Tuning a minibinder against PilZ

The starting design is a 75-residue helical minibinder that rests its second and third helices against PilZ, a type IV pilus assembly protein from Gammaproteobacteria. All structures and outcomes here are computed, and none has been checked by experiment.

Target: MSDLSIAGQSGIVRFDVPNNRALYEAYMPFIRNGGLFVGQPHLLDKHFDLGAEVFLLLHLKEQDERVTVAGRVAWVSLPGTQRPPGIGIQFAEPDAMQIQQRIETLLAGQLESDRPTHTL

Starting binder: MTAAEVFRAFRAQGPYGRRFVRRMLRVTRNLSPEEGVDRVRTAVYLWLRTQFPELPESEIRRLTDEVVRAVAASQ

This is the structural model for those sequences.
């Protein structure tokens, strides 16, 4: 029924990424520090403000890898568009370069693809 | 700041910035005009907001609109 206990002071966002296709669709390489779009409608119930600090608990399921990444809410996608509802999270320094490099390694060759993502 | 300056800043980021510009153009060619504009608007907004966090929201939106118009005119 109702959710999920509220994480802490800064807010926690869990993102279970089933495969690299989902990672590609979520990845926002075009913003400073990079970011991920987390298309989970229930996140809209949290009422994150733009700029809000969050900790992204990322589970890369194909790699069986769990990473915690500090970030900031950069975008709130509301229902009623062609994109899923959810939030875009910009990675925060100092960890941004490491997570960007990891994601871009996993997506090697795909970043030049014409396939749409959730943002561009 | 002007749309021309925004495009110059994109390209000054080197190969990554040039890739971003190419992707914007490909997206608008492959989608309906409304959907393409929406995606470019979102991407430019996100880029400006994250690259220039000190700019007022109204200026970011004005620049975003100006860039979107320039992209649409180039089609």
């Amino acid at each position: 029924m109702s959710d999920l206990s509220i994480a802490g002071q800064s807010g926690i966002v869990r993102f279970d990424v089933p495969n690299n296709r989902a990672l590609y669709e979520a990845y926002m390489p075009f913003i400073r520090n990079g970011g991920l779009f987390v298309g989970q409608p229930h996140l809209l119930d949290k009422h994150f403000d733009l700029g809000a600090e969050v900790f992204l608990l990322l589970h890369l399921k194909e790699q069986d890898e769990r990473v915690t990444v500090a970030g900031r809410v950069a975008w709130v996608s509301l229902p009623g568009t062609q994109r899923p509802p959810g939030i875009g999270i910009q990675f925060a320094e100092p960890d941004a370069m490491q997570i960007q490099q990891r994601i871009e390694t996993l997506l090697a060759g795909q970043l030049e693809s014409d396939r749409p993502t959730h943002t561009l | 700041m002007t749309a021309a300056e925004v495009f110059r800043a994109f390209r000054a980021q080197g190969p990554y910035g040039r890739r971003f510009v190419r992707r914007m153009l490909r997206v608008t060619r492959n989608l309906s005009p409304e959907e393409g504009v929406d995606r470019v608007r979102t991407a430019v907004y996100l880029w400006l907001r994250t690259q220039f966090p000190e700019l007022p929201e109204s200026e970011i939106r004005r620049l975003t609109d100006e860039v979107v118009r320039a992209v649409a005119a180039s089609q």

The binder's Phe20, Ala43 and Leu46 gather around target Phe30. Helix 2 lays arginines along the target's C-terminal loop, from Glu112 to Leu120, while helix 3 crosses target Trp75 and Arg83. Each mutant is made from, and compared with, the best design so far, called the incumbent.

True or false: Tyr16→Trp would favor predicted binding. Prediction: false; binding is about the same, and tyrosine stays. On helix 2, Tyr16 touches target Pro29 and Phe30 and hydrogen-bonds to the latter's backbone. Tryptophan keeps Pro29 but trades Phe30 for contact with target Leu111 and a hydrogen bond to Glu104, apparently an even exchange.

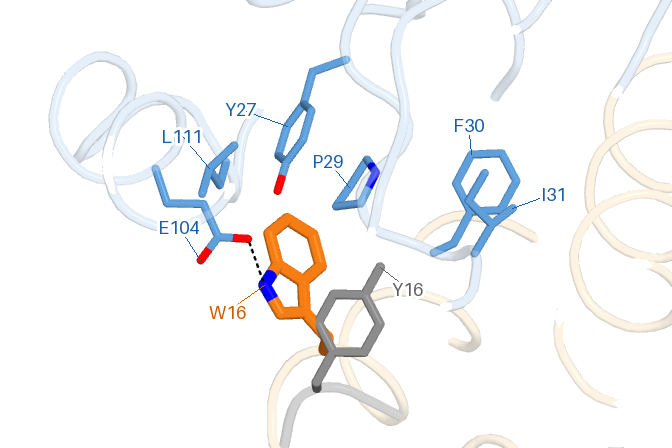
Tyr16→Trp near Pro29, Phe30, Glu104 and Leu111, with the old side chain gray, the new one orange and target residues blue. Here and below, any dashes link polar atoms that lie close in one sampled model; the text follows the consensus of the predictions, so the two can differ.

Imagine a mutant carrying Phe20→Ile/Arg39→Glu/Leu46→Met. How would its modelled affinity compare? Prediction: far lower, and it is dropped. Phe20 and Leu46 normally flank target Phe30, and Arg39 hydrogen-bonds to the backbone of target Thr117. The mutant cannot be placed reliably on the target. Disturbed hydrophobic packing is a plausible cause, but the three mutations cannot be judged separately.

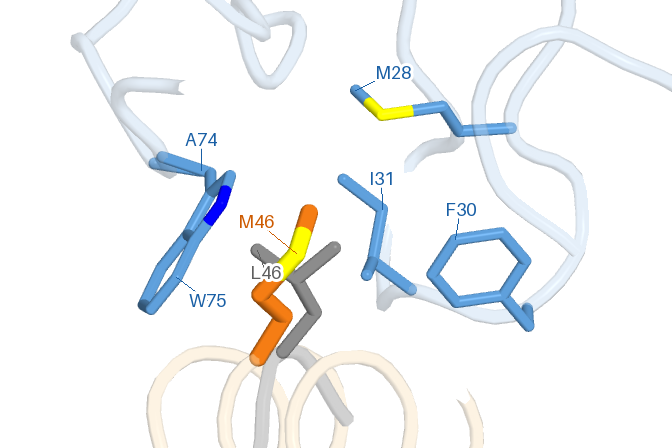
Leu46→Met near target Phe30, Ala74 and Trp75.

What is the net effect of Gln51→His on computed binding? Prediction: a gain, making this the incumbent. At the end of helix 3, glutamine only grazes target Arg32. Histidine lies against target Ile31 and Arg32 and hydrogen-bonds to the backbone of Phe30 and Arg32, while binder Thr50 also settles against Arg32. A flat, polar ring seems well suited to a loop that offers both side chains and exposed backbone.

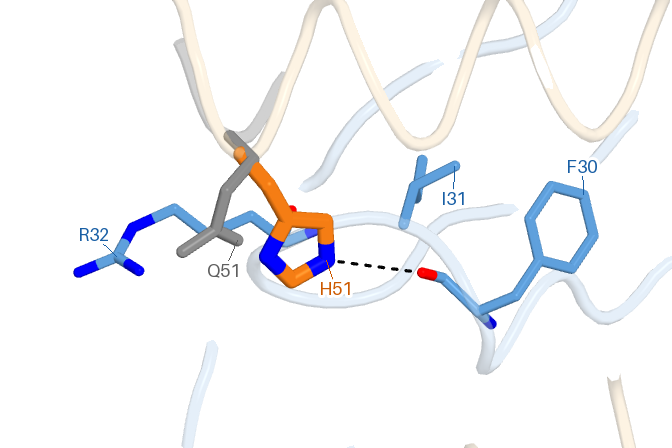
Gln51→His beside target Phe30, Ile31 and Arg32.

Is predicted binding diminished by Arg39→Leu? Prediction: yes, and arginine stays. Arg39, on helix 3, sits near target Arg83, so removing its charge might seem helpful. Leucine does touch Arg83, but gives up the backbone hydrogen bond to target Thr117 and contact with Thr119. These probably outweigh any repulsion.

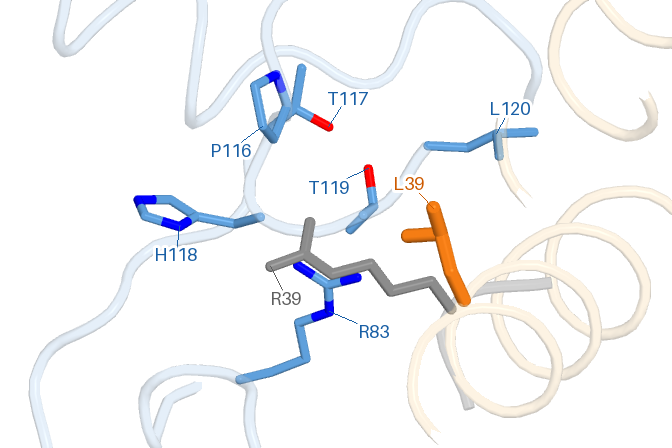
Arg39→Leu near target Arg83, Thr117 and Thr119.

In which direction does Tyr16→Arg push modelled binding? Prediction: sharply upward, and the mutant becomes the incumbent. In the His51 background, tyrosine touches target Pro29 and hydrogen-bonds to Glu104. Arginine makes a salt bridge with that glutamate, and binder Arg29 gains another with target Asp114. Tryptophan also reached Glu104 without benefit, which suggests that the positive charge matters.

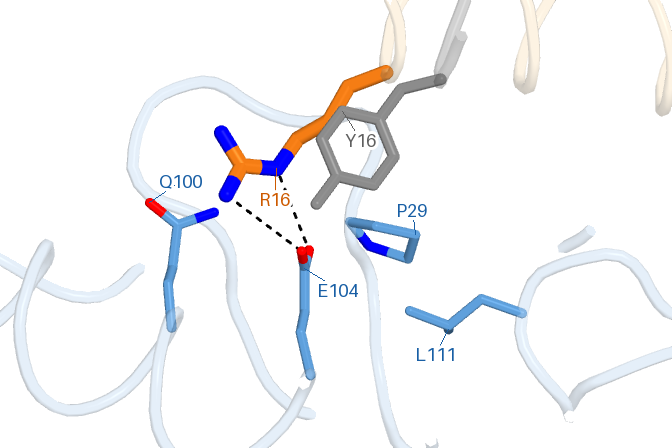
Tyr16→Arg near target Pro29 and Glu104.

True or false: Ala43→Phe would favor predicted binding. Prediction: false; it disfavors binding and is dropped. Both side chains reach from helix 3 to target Phe30 and Leu120. With phenylalanine, though, some contacts appear elsewhere while binder Phe20 loses Leu120 and Arg23 loses its hydrogen bond to that residue's backbone. The ring probably crowds a space that alanine already fills adequately.

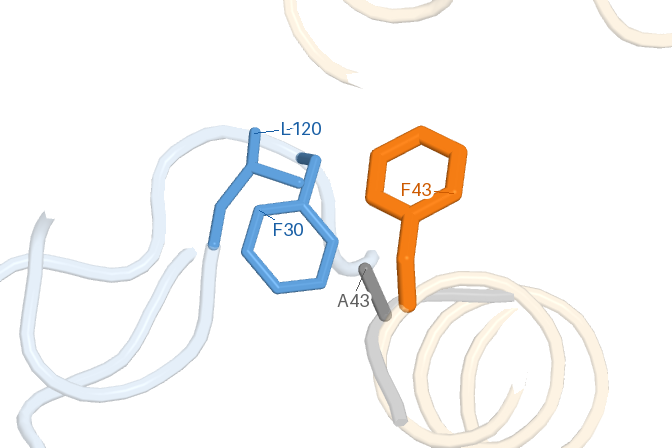
Ala43→Phe beside target Phe30 and Leu120.

Imagine the incumbent with Arg22→Lys/Arg23→Ile/Leu46→Ile. How would its computed affinity compare? Prediction: far lower, so none is kept. Lys22 fails to hold the salt bridge to target Glu112. Ile23 still touches target Leu120 but cannot reproduce arginine's hydrogen bonds to Tyr24 and the C-terminal loop's backbone. Ile46 swaps target Ala74 for Ile31. The lost polar contacts are a likely cause, though no single mutation is isolated.

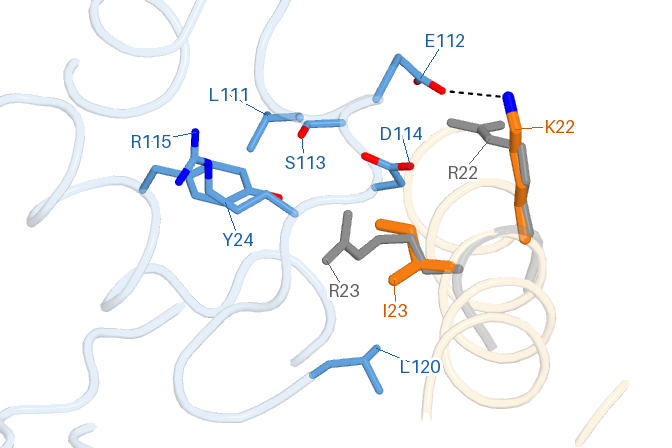
Arg22→Lys/Arg23→Ile near target Tyr24, Glu112, Arg115 and Leu120.

What is the net effect of His51→Ala on modelled binding? Prediction: a loss, and histidine stays. The ring covers target Ile31 and Arg32, whereas alanine hardly reaches Arg32, and binder Thr50 loses its packing there too. Like the earlier glutamine, alanine seems to leave this loop poorly covered.

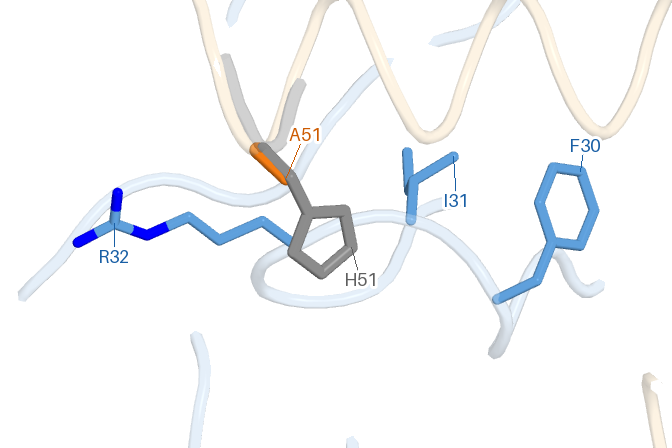
His51→Ala beside target Ile31 and Arg32.

Is predicted binding diminished by Arg16→Leu/Thr50→His/His51→Gln? Prediction: yes, greatly, and the incumbent stands. Leu16 touches target Phe30, Ile31 and Arg32 but forfeits the Glu104 salt bridge. His50 hydrogen-bonds to target Gln90 while losing threonine's hold on Ile31 and Arg32, and Gln51 replaces ring packing with a hydrogen bond to Arg32. Two earlier improvements are removed at once, so His50's own effect is unknown.

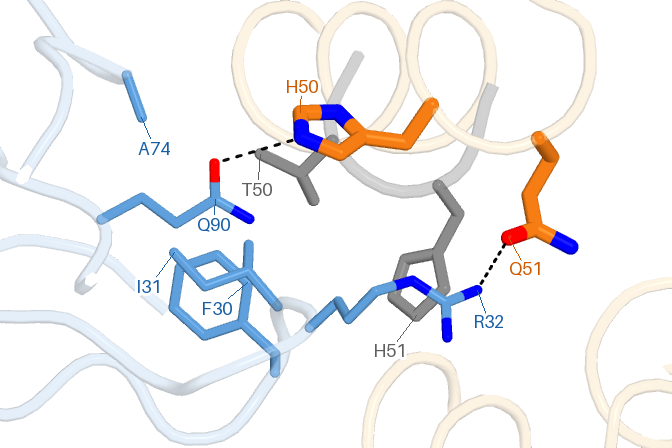
Thr50→His/His51→Gln near target Ile31, Arg32 and Gln90.

In which direction does Phe20→Tyr push computed binding? Prediction: downward, and phenylalanine stays. The helix 2 ring keeps target Phe30 and Leu120 and adds Pro29. However, binder Arg23 loses its hydrogen bond to target Tyr24 and its packing against Leu120, and binder Arg29 loses the Asp114 salt bridge. Making room for the hydroxyl may shift these neighbors.

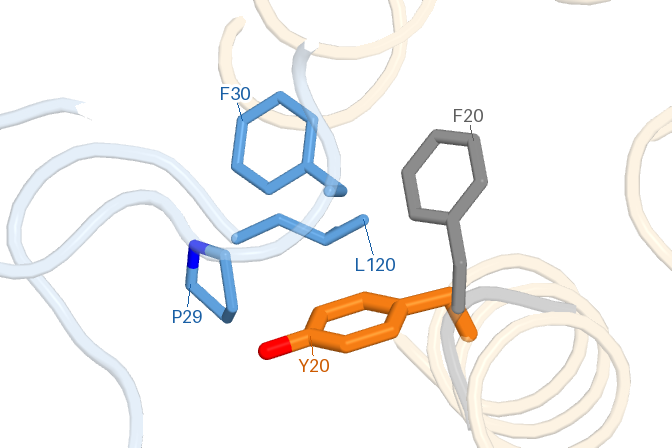
Phe20→Tyr near target Pro29, Phe30 and Leu120.

True or false: Met24→Ile would favor predicted binding. Prediction: false; binding is essentially unaffected, and methionine stays. Isoleucine turns a glancing contact between helix 2 and target Leu120 into a fuller one, but binder Leu46 loses target Ala74. Either hydrophobic side chain appears adequate here.

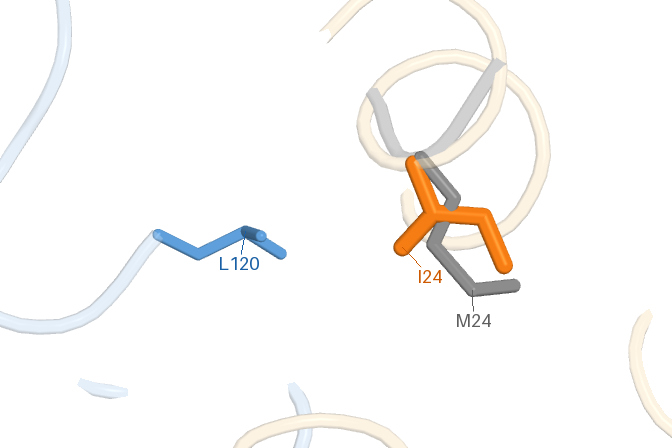
Met24→Ile beside target Leu120.

Imagine a mutant carrying Met24→Phe/Leu46→Asp/His51→Tyr. How would its modelled affinity compare? Prediction: far lower, and it is dropped. No dependable bound arrangement emerges. Aspartate puts a charge where leucine meets hydrophobic target Phe30, Ala74 and Trp75, making it the natural suspect. The bulkier rings near target Leu120 and Arg32 could also contribute.

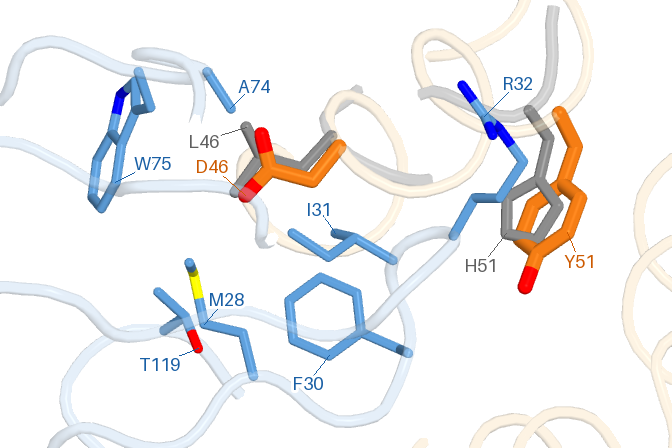
Leu46→Asp/His51→Tyr laid onto the earlier design's pose, near target Phe30, Arg32, Ala74 and Trp75.

What is the net effect of Arg23→Lys on computed binding? Prediction: a gain, giving a new incumbent. Lysine keeps the hydrogen bonds to target Tyr24 and the Arg115 backbone, along with the Leu120 contact. It gives up backbone bonds to Ser113 and Leu120 but lies against Asp114, and binder Arg19, Met24 and Arg26 gain packing along the same loop. The slimmer cation may let helix 2 fit more snugly.

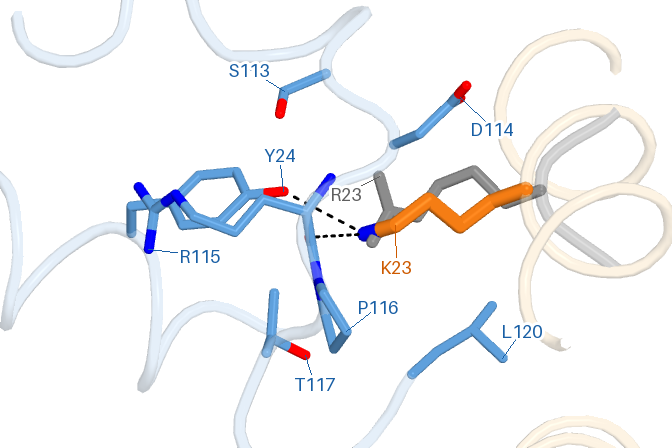
Arg23→Lys among target Tyr24, Asp114, Arg115 and Leu120.

Is predicted binding diminished by Arg39→Leu now that Lys23 and Arg16 are present? Prediction: yes, greatly, and arginine again stays. Leucine touches target Thr119 but loses Leu120 and the Thr117 backbone bond, while binder Asn30 lets go of target Asp114 and Pro116. The Thr117 bond disappears in both backgrounds, suggesting that Arg39 helps anchor this loop.

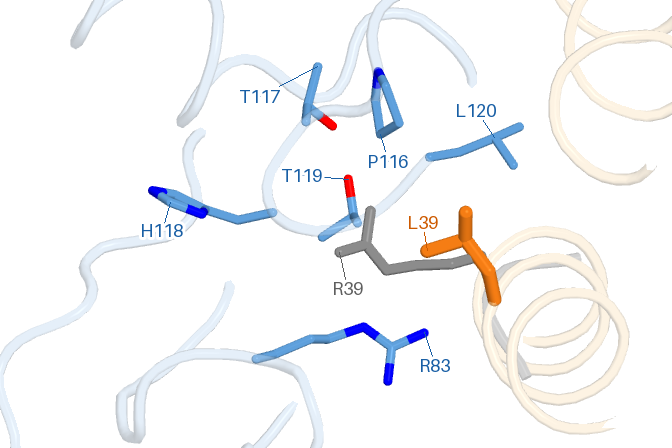
Arg39→Leu near target Thr117, Thr119 and Leu120.

In which direction does Leu31→Ser push modelled binding? Prediction: it stays about level, and leucine is retained. From the loop between helices 2 and 3, leucine touches target Pro116, while serine has no lasting partner. Binder Asn30 also loses its contacts, but Lys23 and Val27 gain ones with target Leu120. The Pro116 contact seems dispensable.

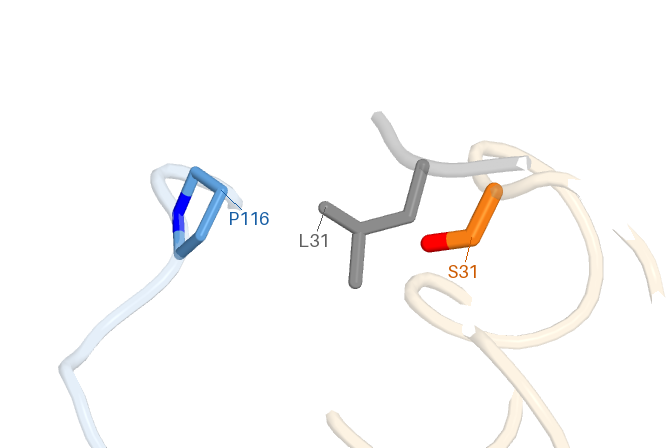
Leu31→Ser beside target Pro116.

True or false: Ser32→Pro/Val37→Ala/Phe52→Leu would favor predicted binding. Prediction: true, and all three join the incumbent. Positions 32 and 52 lie in loops and 37 in helix 3, and none holds a target contact before or after. Binder Asn30 and Leu31 even lose their contacts with target Pro116. The interface does not explain the gain. Proline stiffening its loop is one possibility, but no mutation can be credited alone.

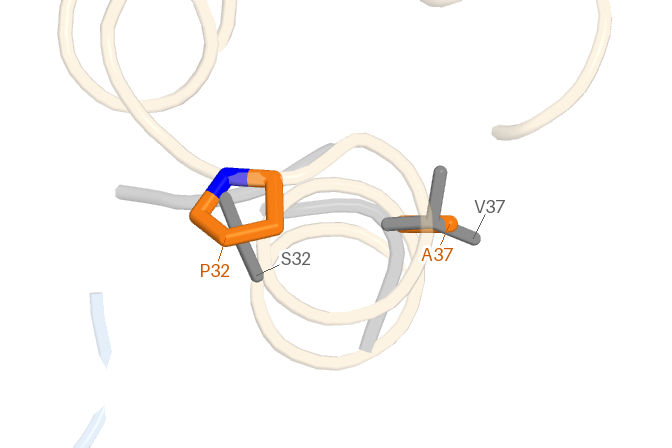
Ser32→Pro/Val37→Ala, with no target residue close enough to be drawn.

Imagine the incumbent with Arg49→Leu. How would its computed affinity compare? Prediction: roughly unchanged, so arginine stays. By now this helix 3 arginine has no regular partner on the target, and leucine only brushes target Ala74. The position probably lies too far out for added hydrophobicity to help.

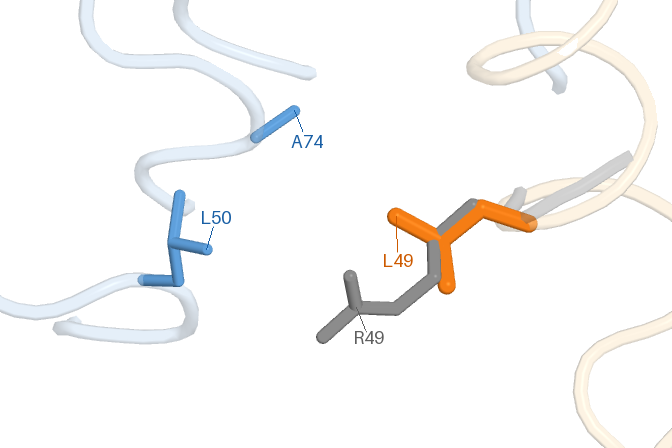
Arg49→Leu near target Leu50 and Ala74.

What is the net effect of Lys23→Ser on modelled binding? Prediction: a loss, and lysine stays. Serine retains target Leu120 but loses the hydrogen bonds to Tyr24 and the Arg115 backbone, as well as contact with Ser113 and Asp114. Binder Arg19 also loses its packing against target Glu112. The site appears to need length and a charged, hydrogen-bonding tip.

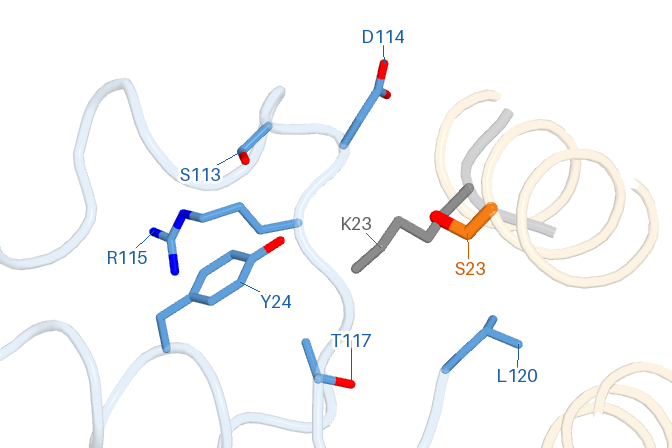
Lys23→Ser near target Tyr24, Asp114, Arg115 and Leu120.

The best design overall carries Tyr16→Arg/Arg23→Lys/Ser32→Pro/Val37→Ala/Gln51→His/Phe52→Leu. It is predicted to bind far better than the starting design, with a confidently modelled interface.

Final binder: MTAAEVFRAFRAQGPRGRRFVRKMLRVTRNLPPEEGADRVRTAVYLWLRTHLPELPESEIRRLTDEVVRAVAASQ

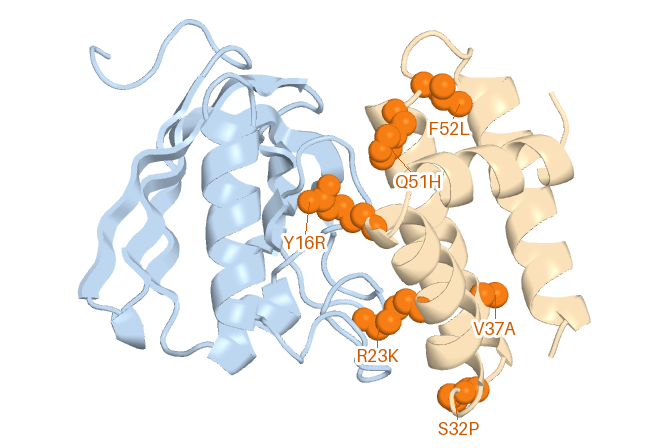
The final complex, with the target pale blue, the binder pale orange and side chains that differ from the start as orange spheres.

The predictions favor a closely fitted hydrophobic center over target Phe30, Trp75 and Leu120. The binder supplies it with Phe20, a small Ala43 and Leu46, supported by Met24, Val27 and Trp47. Extra bulk at 43 or a hydroxyl at 20 is disfavored. Leu46 is sensible to keep, although it was only replaced alongside other residues.

Around that center, the predictions favor long cationic side chains. Arg16 pairs with target Glu104, Arg19 and Arg22 with Glu112, and Arg26 with Asp114, while Lys23 and Arg39 hydrogen-bond to the backbone of the target's C-terminal loop. On helix 3, the binder's Asp38 and Thr42 hold target Arg83, and Thr50 and the His51 ring cover target Ile31 and Arg32. Positions 24, 31 and 49 tolerate the substitutions tried. The changes to avoid are shortening 23 or 51 to a small residue and making 39 hydrophobic, even with a like charge nearby.